# Side-chain swaps in a minibinder against RelE/StbE

The target was the mRNA interferase RelE/StbE from Bacillales.

Target sequence: MYEILLSKGAEKFVRKQDVPTKKRIKKALLDLAEDPHNNILDTKKLSTGDMRLRVGKFRVIYELDNENIIIHVLDIGSRGQVYK

Starting minibinder: MSPRARARRNARARSRLLRRLVRGDISFTERDRRELEAAAREFHIPEPARLMEEGYREAQRRGRASPESIAAIRASIREQSRKAMALLD

The two are predicted to dock like this:
């Protein structure tokens, strides 16, 4: 199971969210950590080389470190915030 | 570049430094070494300056990363991962 590290920006975003939103993000992140290649998860590779996980109207921007079994969450935000 | 895009770029660079450190890489430039503390802080590793400097110094003295240094860094990563999930409760 991958360890998940949140950037400062991602942590700041999470702390602002209500409980239902936090639970939805947690479920998605735990599923990602269990199997980052799970076909059920809505993931894609961005032109920057980063990966993106869609969680409802939110996007999780991350990098996989398969050698060390770590997911580095670089940013979390709404579609409009993340894609600017 | 927007502040958000800049923050994401910085987090990306810092995640790559941490991945090299966890892998046991000891070929850091002086610039990279100055950035290791910022990289640790980016991902909430406690006591980042002392822990990173002691681990890096030990690796340089031996010519390779010690298993003890790698284990300590990984333990910190596991603890921060647990705390990250707790923020989502």
């Amino acid at each position: 199971m991958y360890e998940i590290l949140l950037s400062k920006g991602a942590e700041k975003f999470v702390r602002k969210q209500d409980v239902p939103t936090k639970k939805r993000i947690k479920k998605a992140l735990l599923d990602l950590a269990e199997d980052p290649h799970n076909n059920i998860l809505d993931t894609k590779k961005l032109s920057t080389g980063d990966m993106r996980l869609r969680v409802g109207k939110f996007r999780v921007i991350y990098e996989l470190d398969n050698e060390n079994i770590i997911i580095h969450v670089l940013d979390i935000g709404s579609r409009g915030q993340v894609y600017k | 570049m927007s502040p958000r895009a800049r923050a994401r770029r910085n987090a990306r660079a810092r995640s790559r430094l941490l991945r090299r450190l966890v892998r046991g890489d000891i070929s850091f430039t002086e610039r990279d070494r100055r950035e290791l503390e910022a990289a640790a802080r980016e991902f909430h590793i406690p006591e980042p300056a002392r822990l990173m400097e002691e681990g890096y110094r030990e690796a340089q003295r031996r010519g390779r990363a010690s298993p003890e240094s790698i284990a300590a860094i990984r333990a910190s990563i596991r603890e921060q991962s647990r705390k990250a999930m707790a923020l989502l409760d």

All structures and outcomes here were predicted by computation, and none was measured.

## Helix 2 and the end of helix 4

Round 1 made the swap E42→K in the starting design, the first template. The glutamate, on binder helix 2, had rested against target S7 and K8, hydrogen bonding to the K8 backbone through both its side chain and its main chain. The swap was predicted to be strongly unfavorable. The lysine found no stable partner, and binder F43 lost target L6 and S7. Lysine cannot accept a hydrogen bond as a carboxylate does, and its charge probably suited the neighborhood of target K8 poorly.

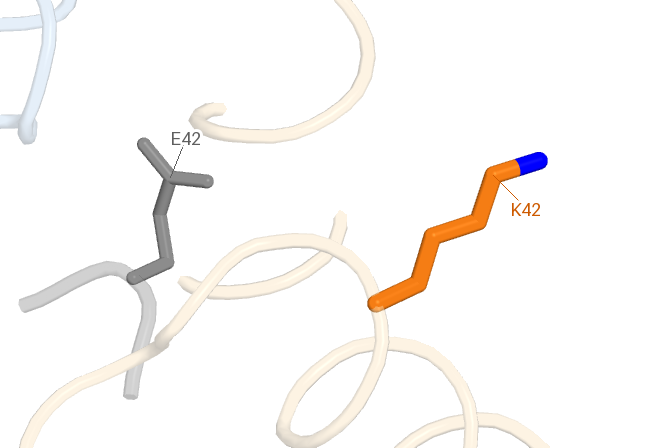
E42→K, with the old binder overlaid on the new pose, the old side chain gray and the new one orange; target residues, otherwise blue, are too distant to appear. These views use one predicted model apiece and draw its polar contacts as dashes; a bond that most other predictions lack is treated as absent in the text.

Round 2 tried L88→F on helix 4, where the leucine had nestled among target V14, K22, I25 and K26. In predicted binding, it was probably indistinguishable from the template. The ring kept those neighbors and also reached target L6 and L29, which suggested that the patch had spare room but that leucine already filled it adequately.

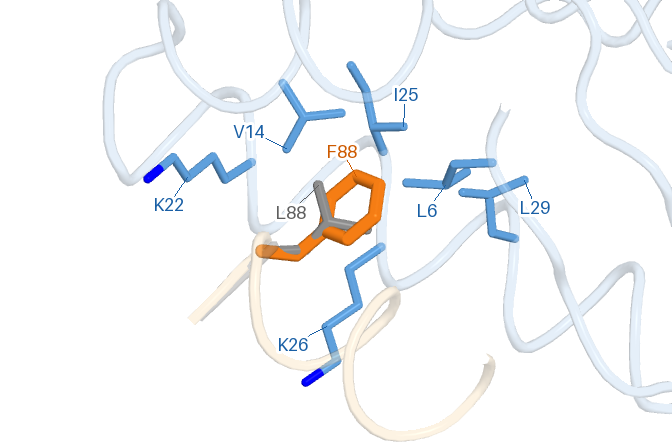
L88→F among target L6, V14, K22, I25, K26 and L29.

## Along helix 1

Round 3 introduced A11→S where the alanine had touched target L74. Carrying the serine, the binder was expected to match the template in affinity. Serine touched the same leucine and made no hydrogen bond to the target, so either small side chain seemed to serve.

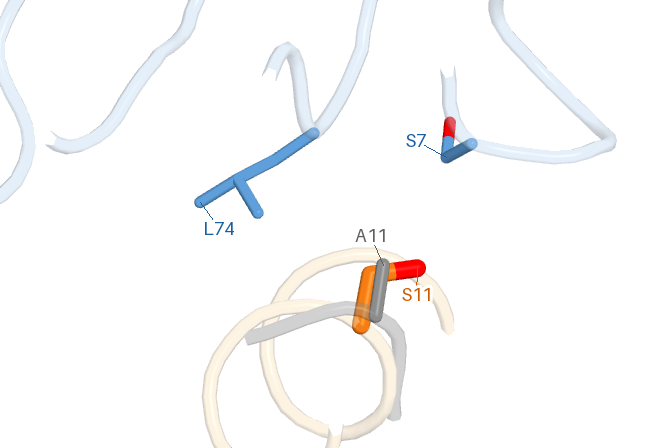
A11→S beside target S7 and L74.

In round 4, R19→P replaced an arginine that had formed a salt bridge with target E63, leaned on D65 and hydrogen bonded through its backbone to N68. Predicted affinity stayed about the same. The proline lay against target E67 and N68, and contacts shifted earlier in the helix, with binder R4 meeting target I61 and binder A7 meeting target L74. That rearrangement may have offset the lost salt bridge and the usual cost of proline in a helix.

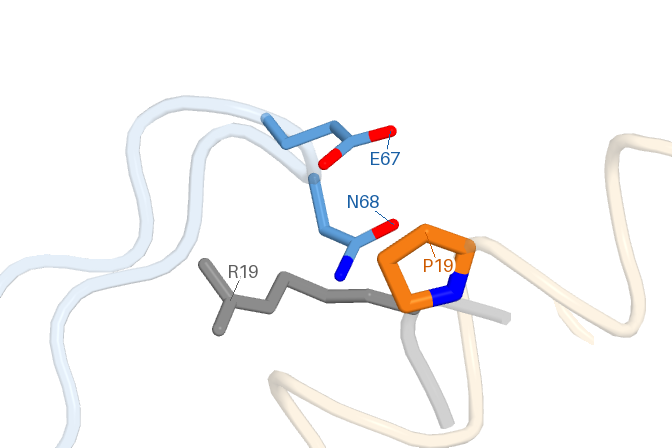
R19→P near target E67 and N68, with the old binder overlaid on the new pose.

## Helix 2 against target L5 to K8

Round 5 tried E42→W, removing the glutamate that had bonded to the backbone of target K8. The prediction was unfavorable. Tryptophan covered target S7, K8 and E11 and hydrogen bonded to the L6 backbone, but both bonds to K8 were gone, and binder F43 again lost target L6 and S7. The larger surface apparently could not replace the glutamate's hydrogen bonds.

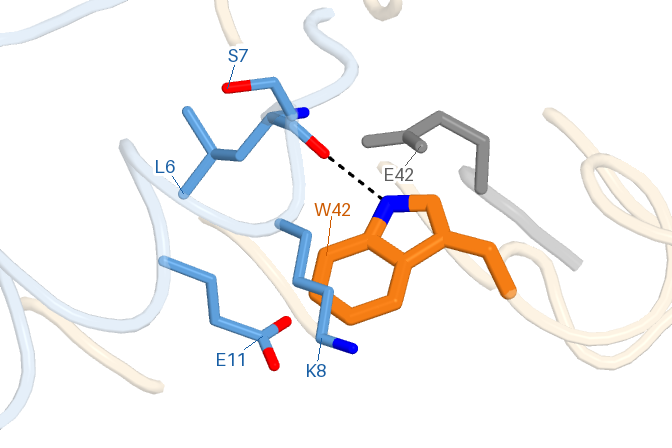
E42→W with target L6, S7, K8 and E11, the old binder overlaid on the new pose.

Round 6 made F43→Y, adding a hydroxyl to a ring that had lain across target L5, L6, S7 and H72. The variant was modelled to bind about as tightly as the template. Tyrosine lost target H72 but kept the other three, so the shared aromatic ring was probably what mattered.

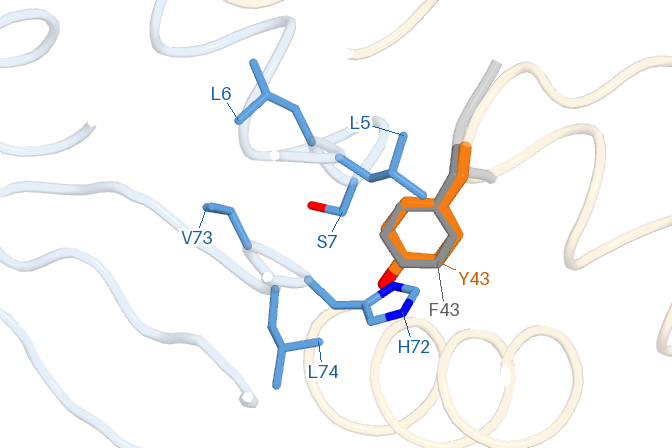
F43→Y with target L5, L6, S7, H72, V73 and L74.

In round 7, E42→S shortened the side chain that had reached target S7 and K8. With serine there, the computed interaction was weaker than the template's. The new residue only grazed target K8 and kept neither hydrogen bond. Polarity alone seemed insufficient without the reach of glutamate's carboxylate.

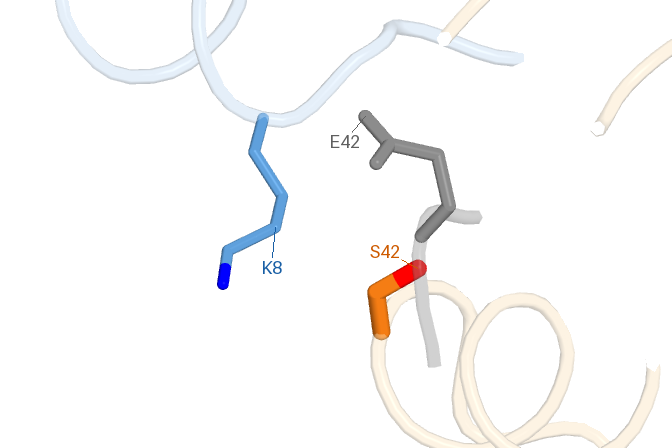
E42→S near target K8, with the old binder overlaid on the new pose.

## Charged contacts and an off-interface position

Round 8 tested R41→H, where the arginine had held its positive charge close to that of target K8. Predicted affinity was essentially unchanged. Histidine removed the like-charge pairing and settled against the lysine, suggesting that the repulsion had cost little.

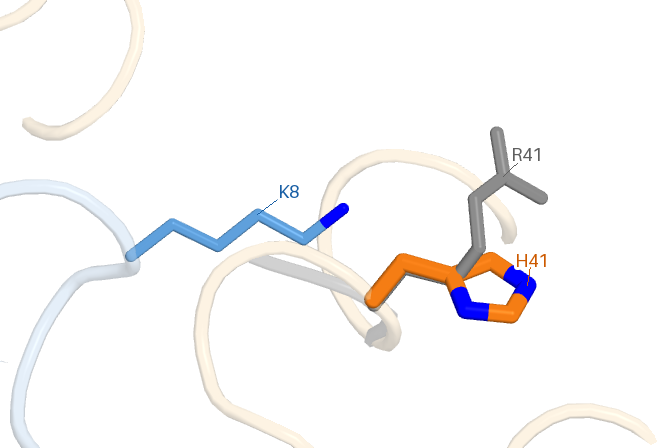
R41→H beside target K8.

Round 9 made R23→H on helix 1, at an arginine that had lain along target E67 in a salt bridge. The swap had no clear effect on predicted binding. Histidine stayed against that glutamate and hydrogen bonded to it, which apparently stood in for the charge pair.

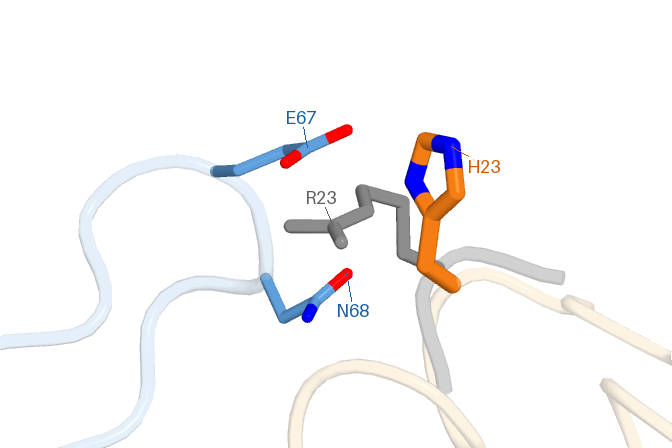
R23→H with target E67 and N68.

Round 10 trimmed a helix 4 residue with I73→V; the isoleucine had made no lasting contact with the target. The prediction could hardly tell this variant from the template. Valine also stayed out of the interface, so the missing methyl group probably mattered little.

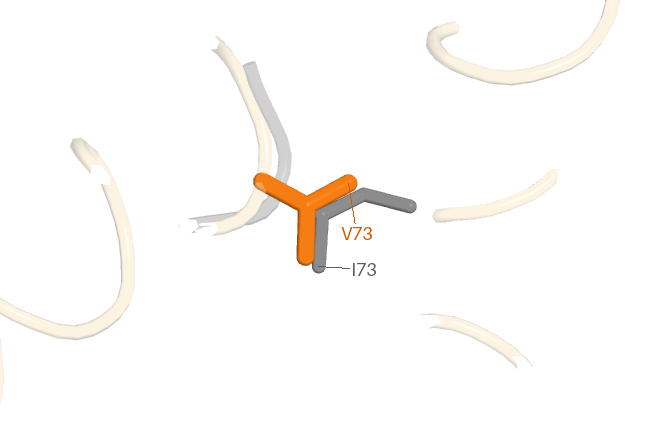
I73→V, with no target residue near enough to draw.

## Where helices 2 and 4 met the target's N-terminal segment

Round 11 placed E42→Y at the glutamate that had gripped the backbone of target K8. Carrying tyrosine, the binder was predicted to interact far more weakly than the template. The ring still touched target S7 and K8 but made neither hydrogen bond. Lysine, tryptophan, serine and tyrosine had all lost those bonds, the likeliest common cause, although the contacts did not explain why tyrosine fared worse than serine.

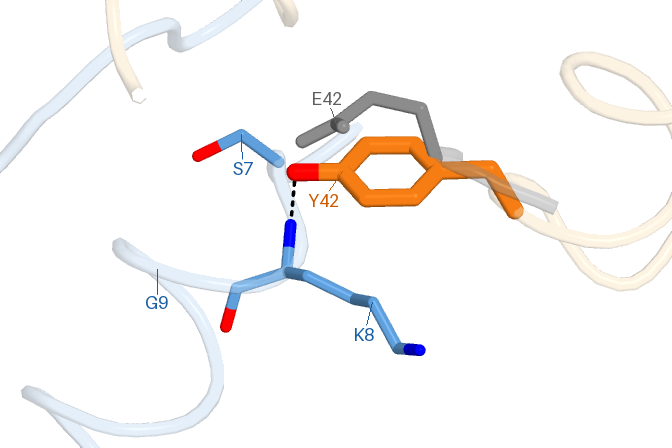
E42→Y against target S7, K8 and G9.

Round 12 tried S81→V on helix 4. The serine had sat against target E3 and I4, hydrogen bonding to the side chain of the first and the backbone of the second. Predicted affinity fell sharply. Valine touched both residues but bonded to neither, and binder I77 lost target E3. The hydroxyl had probably satisfied polar groups that valine could only cover.

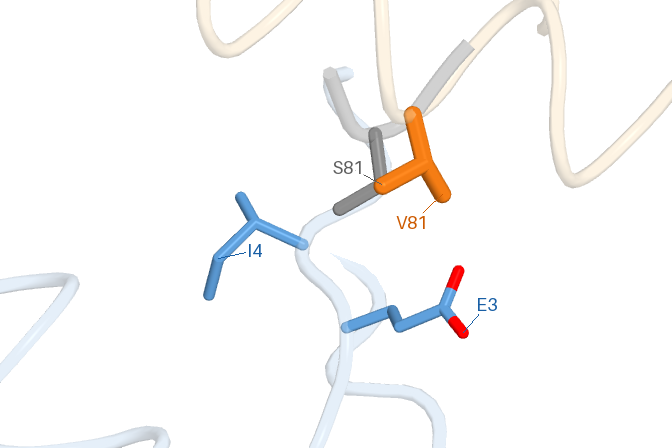
S81→V against target E3 and I4.

In round 13, I77→W enlarged a residue that had fitted against target E3, L5 and I70. This was computed to be unfavorable for binding. Tryptophan kept target L5 and I70 but traded E3 for N68, while binder R19 and V22 both lost their contacts with that asparagine. The bulky ring may have crowded helix 1 away from it.

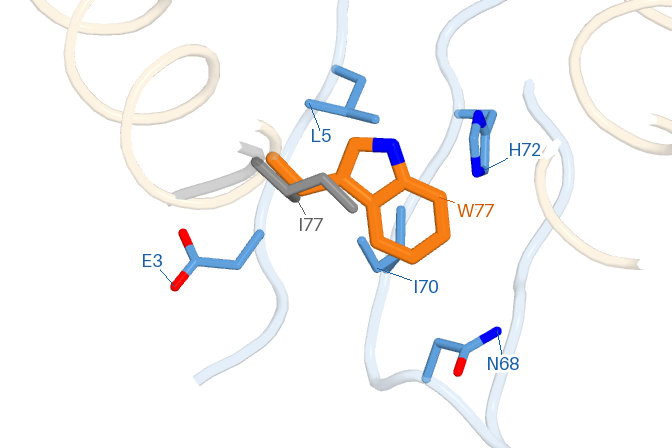
I77→W among target E3, L5, N68, I70 and H72.

Round 14 made F43→K, replacing the ring that had spanned target L5, L6, S7 and H72. The prediction marked it as probably much looser than the template. Lysine held no steady contact, and binder E42 lost its main-chain bond to target K8. A flexible, charged side chain seemed a poor match for this partly hydrophobic surface, and binder positions 42 and 43 appeared to hold each other in place.

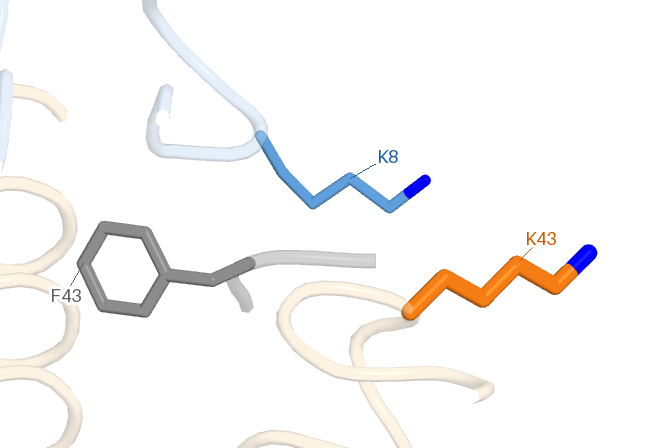
F43→K near target K8, with the old binder overlaid on the new pose.

## The loop after helix 2 and the ends of helix 1

Round 15 introduced H44→N in the loop after helix 2. The histidine had touched target K8 and E11 and hydrogen bonded to E11 and the L6 backbone. With asparagine, the binder formed a stronger predicted interaction, and this variant replaced the starting design as the template. The new residue hydrogen bonded to target K8 and E11, and binder R41 no longer sat close to the lysine's charge. A compact amide that both donates and accepts hydrogen bonds may have suited this oppositely charged pair.

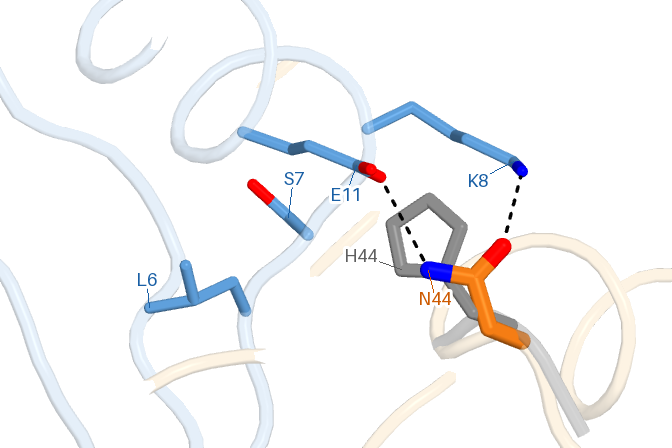
H44→N with target L6, S7, K8 and E11.

Round 16 added M1→Q to that template, at an N-terminal methionine with no stable target contact. Predicted affinity went up, and the double variant became the template. Glutamine made no stable contact either, but helix 1 sat differently. Binder R4 now met target I61 and the V82 backbone, while binder R8, R12 and R14 formed salt bridges with target D50, E63 and D65, respectively. Binder N44 no longer held its bonds to the target. The new seating may have produced the gain, but the contacts did not reveal how glutamine would cause it.

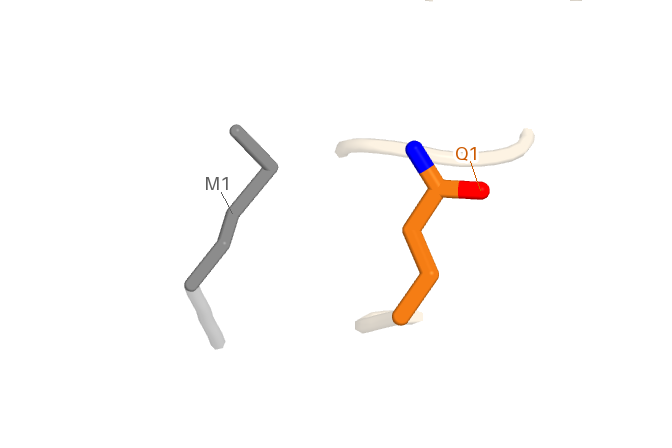
M1→Q, with the old binder overlaid on the new pose and no target residue near enough to draw.

Round 17 tried R23→Y on the new template, where the arginine still formed a salt bridge with target E67. The swap was predicted to be strongly unfavorable and was not kept. Tyrosine rested on target E67 and N68 without a polar bond, and binder R14 lost its salt bridge to target D65 and its hydrogen bond to H72. Since histidine had bonded to target E67 and been tolerated, albeit on the earlier template, a polar link here probably helped anchor helix 1.

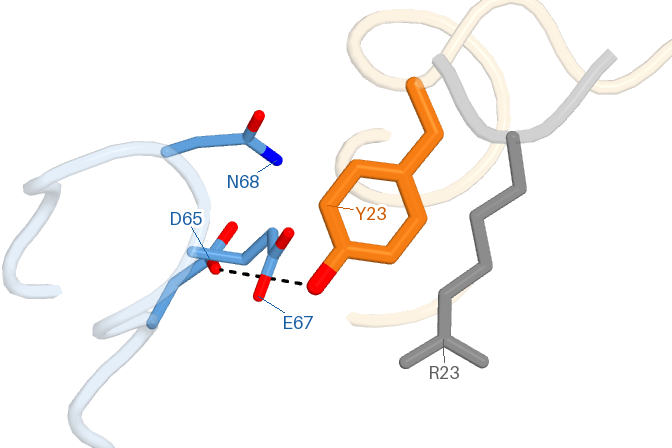
R23→Y with target D65, E67 and N68, the old binder overlaid on the new pose.

## The interface as a whole

The best design carried H44→N and M1→Q. It was predicted to bind far better than the start, with a confidently modelled interface.

Final sequence: QSPRARARRNARARSRLLRRLVRGDISFTERDRRELEAAAREFNIPEPARLMEEGYREAQRRGRASPESIAAIRASIREQSRKAMALLD

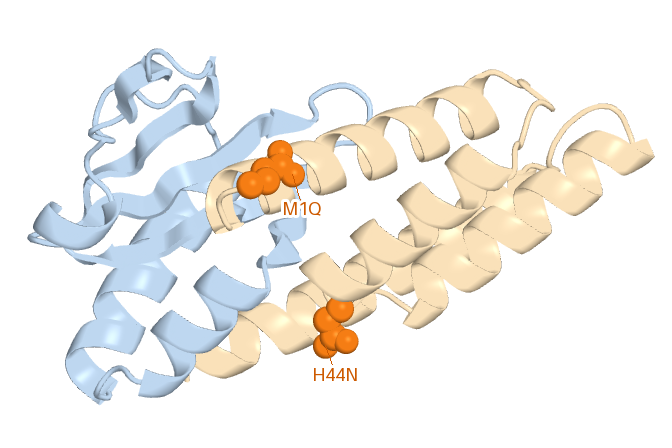
The final complex, with the target pale blue, the binder pale orange and the side chains changed by M1→Q and H44→N as orange spheres.

The predictions favored a binder that gripped the target's N-terminal segment, including its backbone. That meant glutamate at binder position 42 for target K8, an aromatic ring at 43 over target L5 to S7, a small hydroxyl at 81 for target E3 and I4, and a moderately sized hydrophobic residue at 77. Along helix 1, arginines faced the target's acidic residues, and position 23 did best with a side chain that bonded to target E67. Asparagine at 44 and glutamine at 1 were also favored, though neither held a steady contact in the final model.

Binder positions 11, 19, 41, 73 and 88 each tolerated the one swap tried, without predicted gain. The predictions argued against replacing binder E42, or placing lysine at 43, valine at 81, tryptophan at 77 or tyrosine at 23. At positions 23, 42 and 81, merely touching the target appeared to be no substitute for a well-placed polar bond.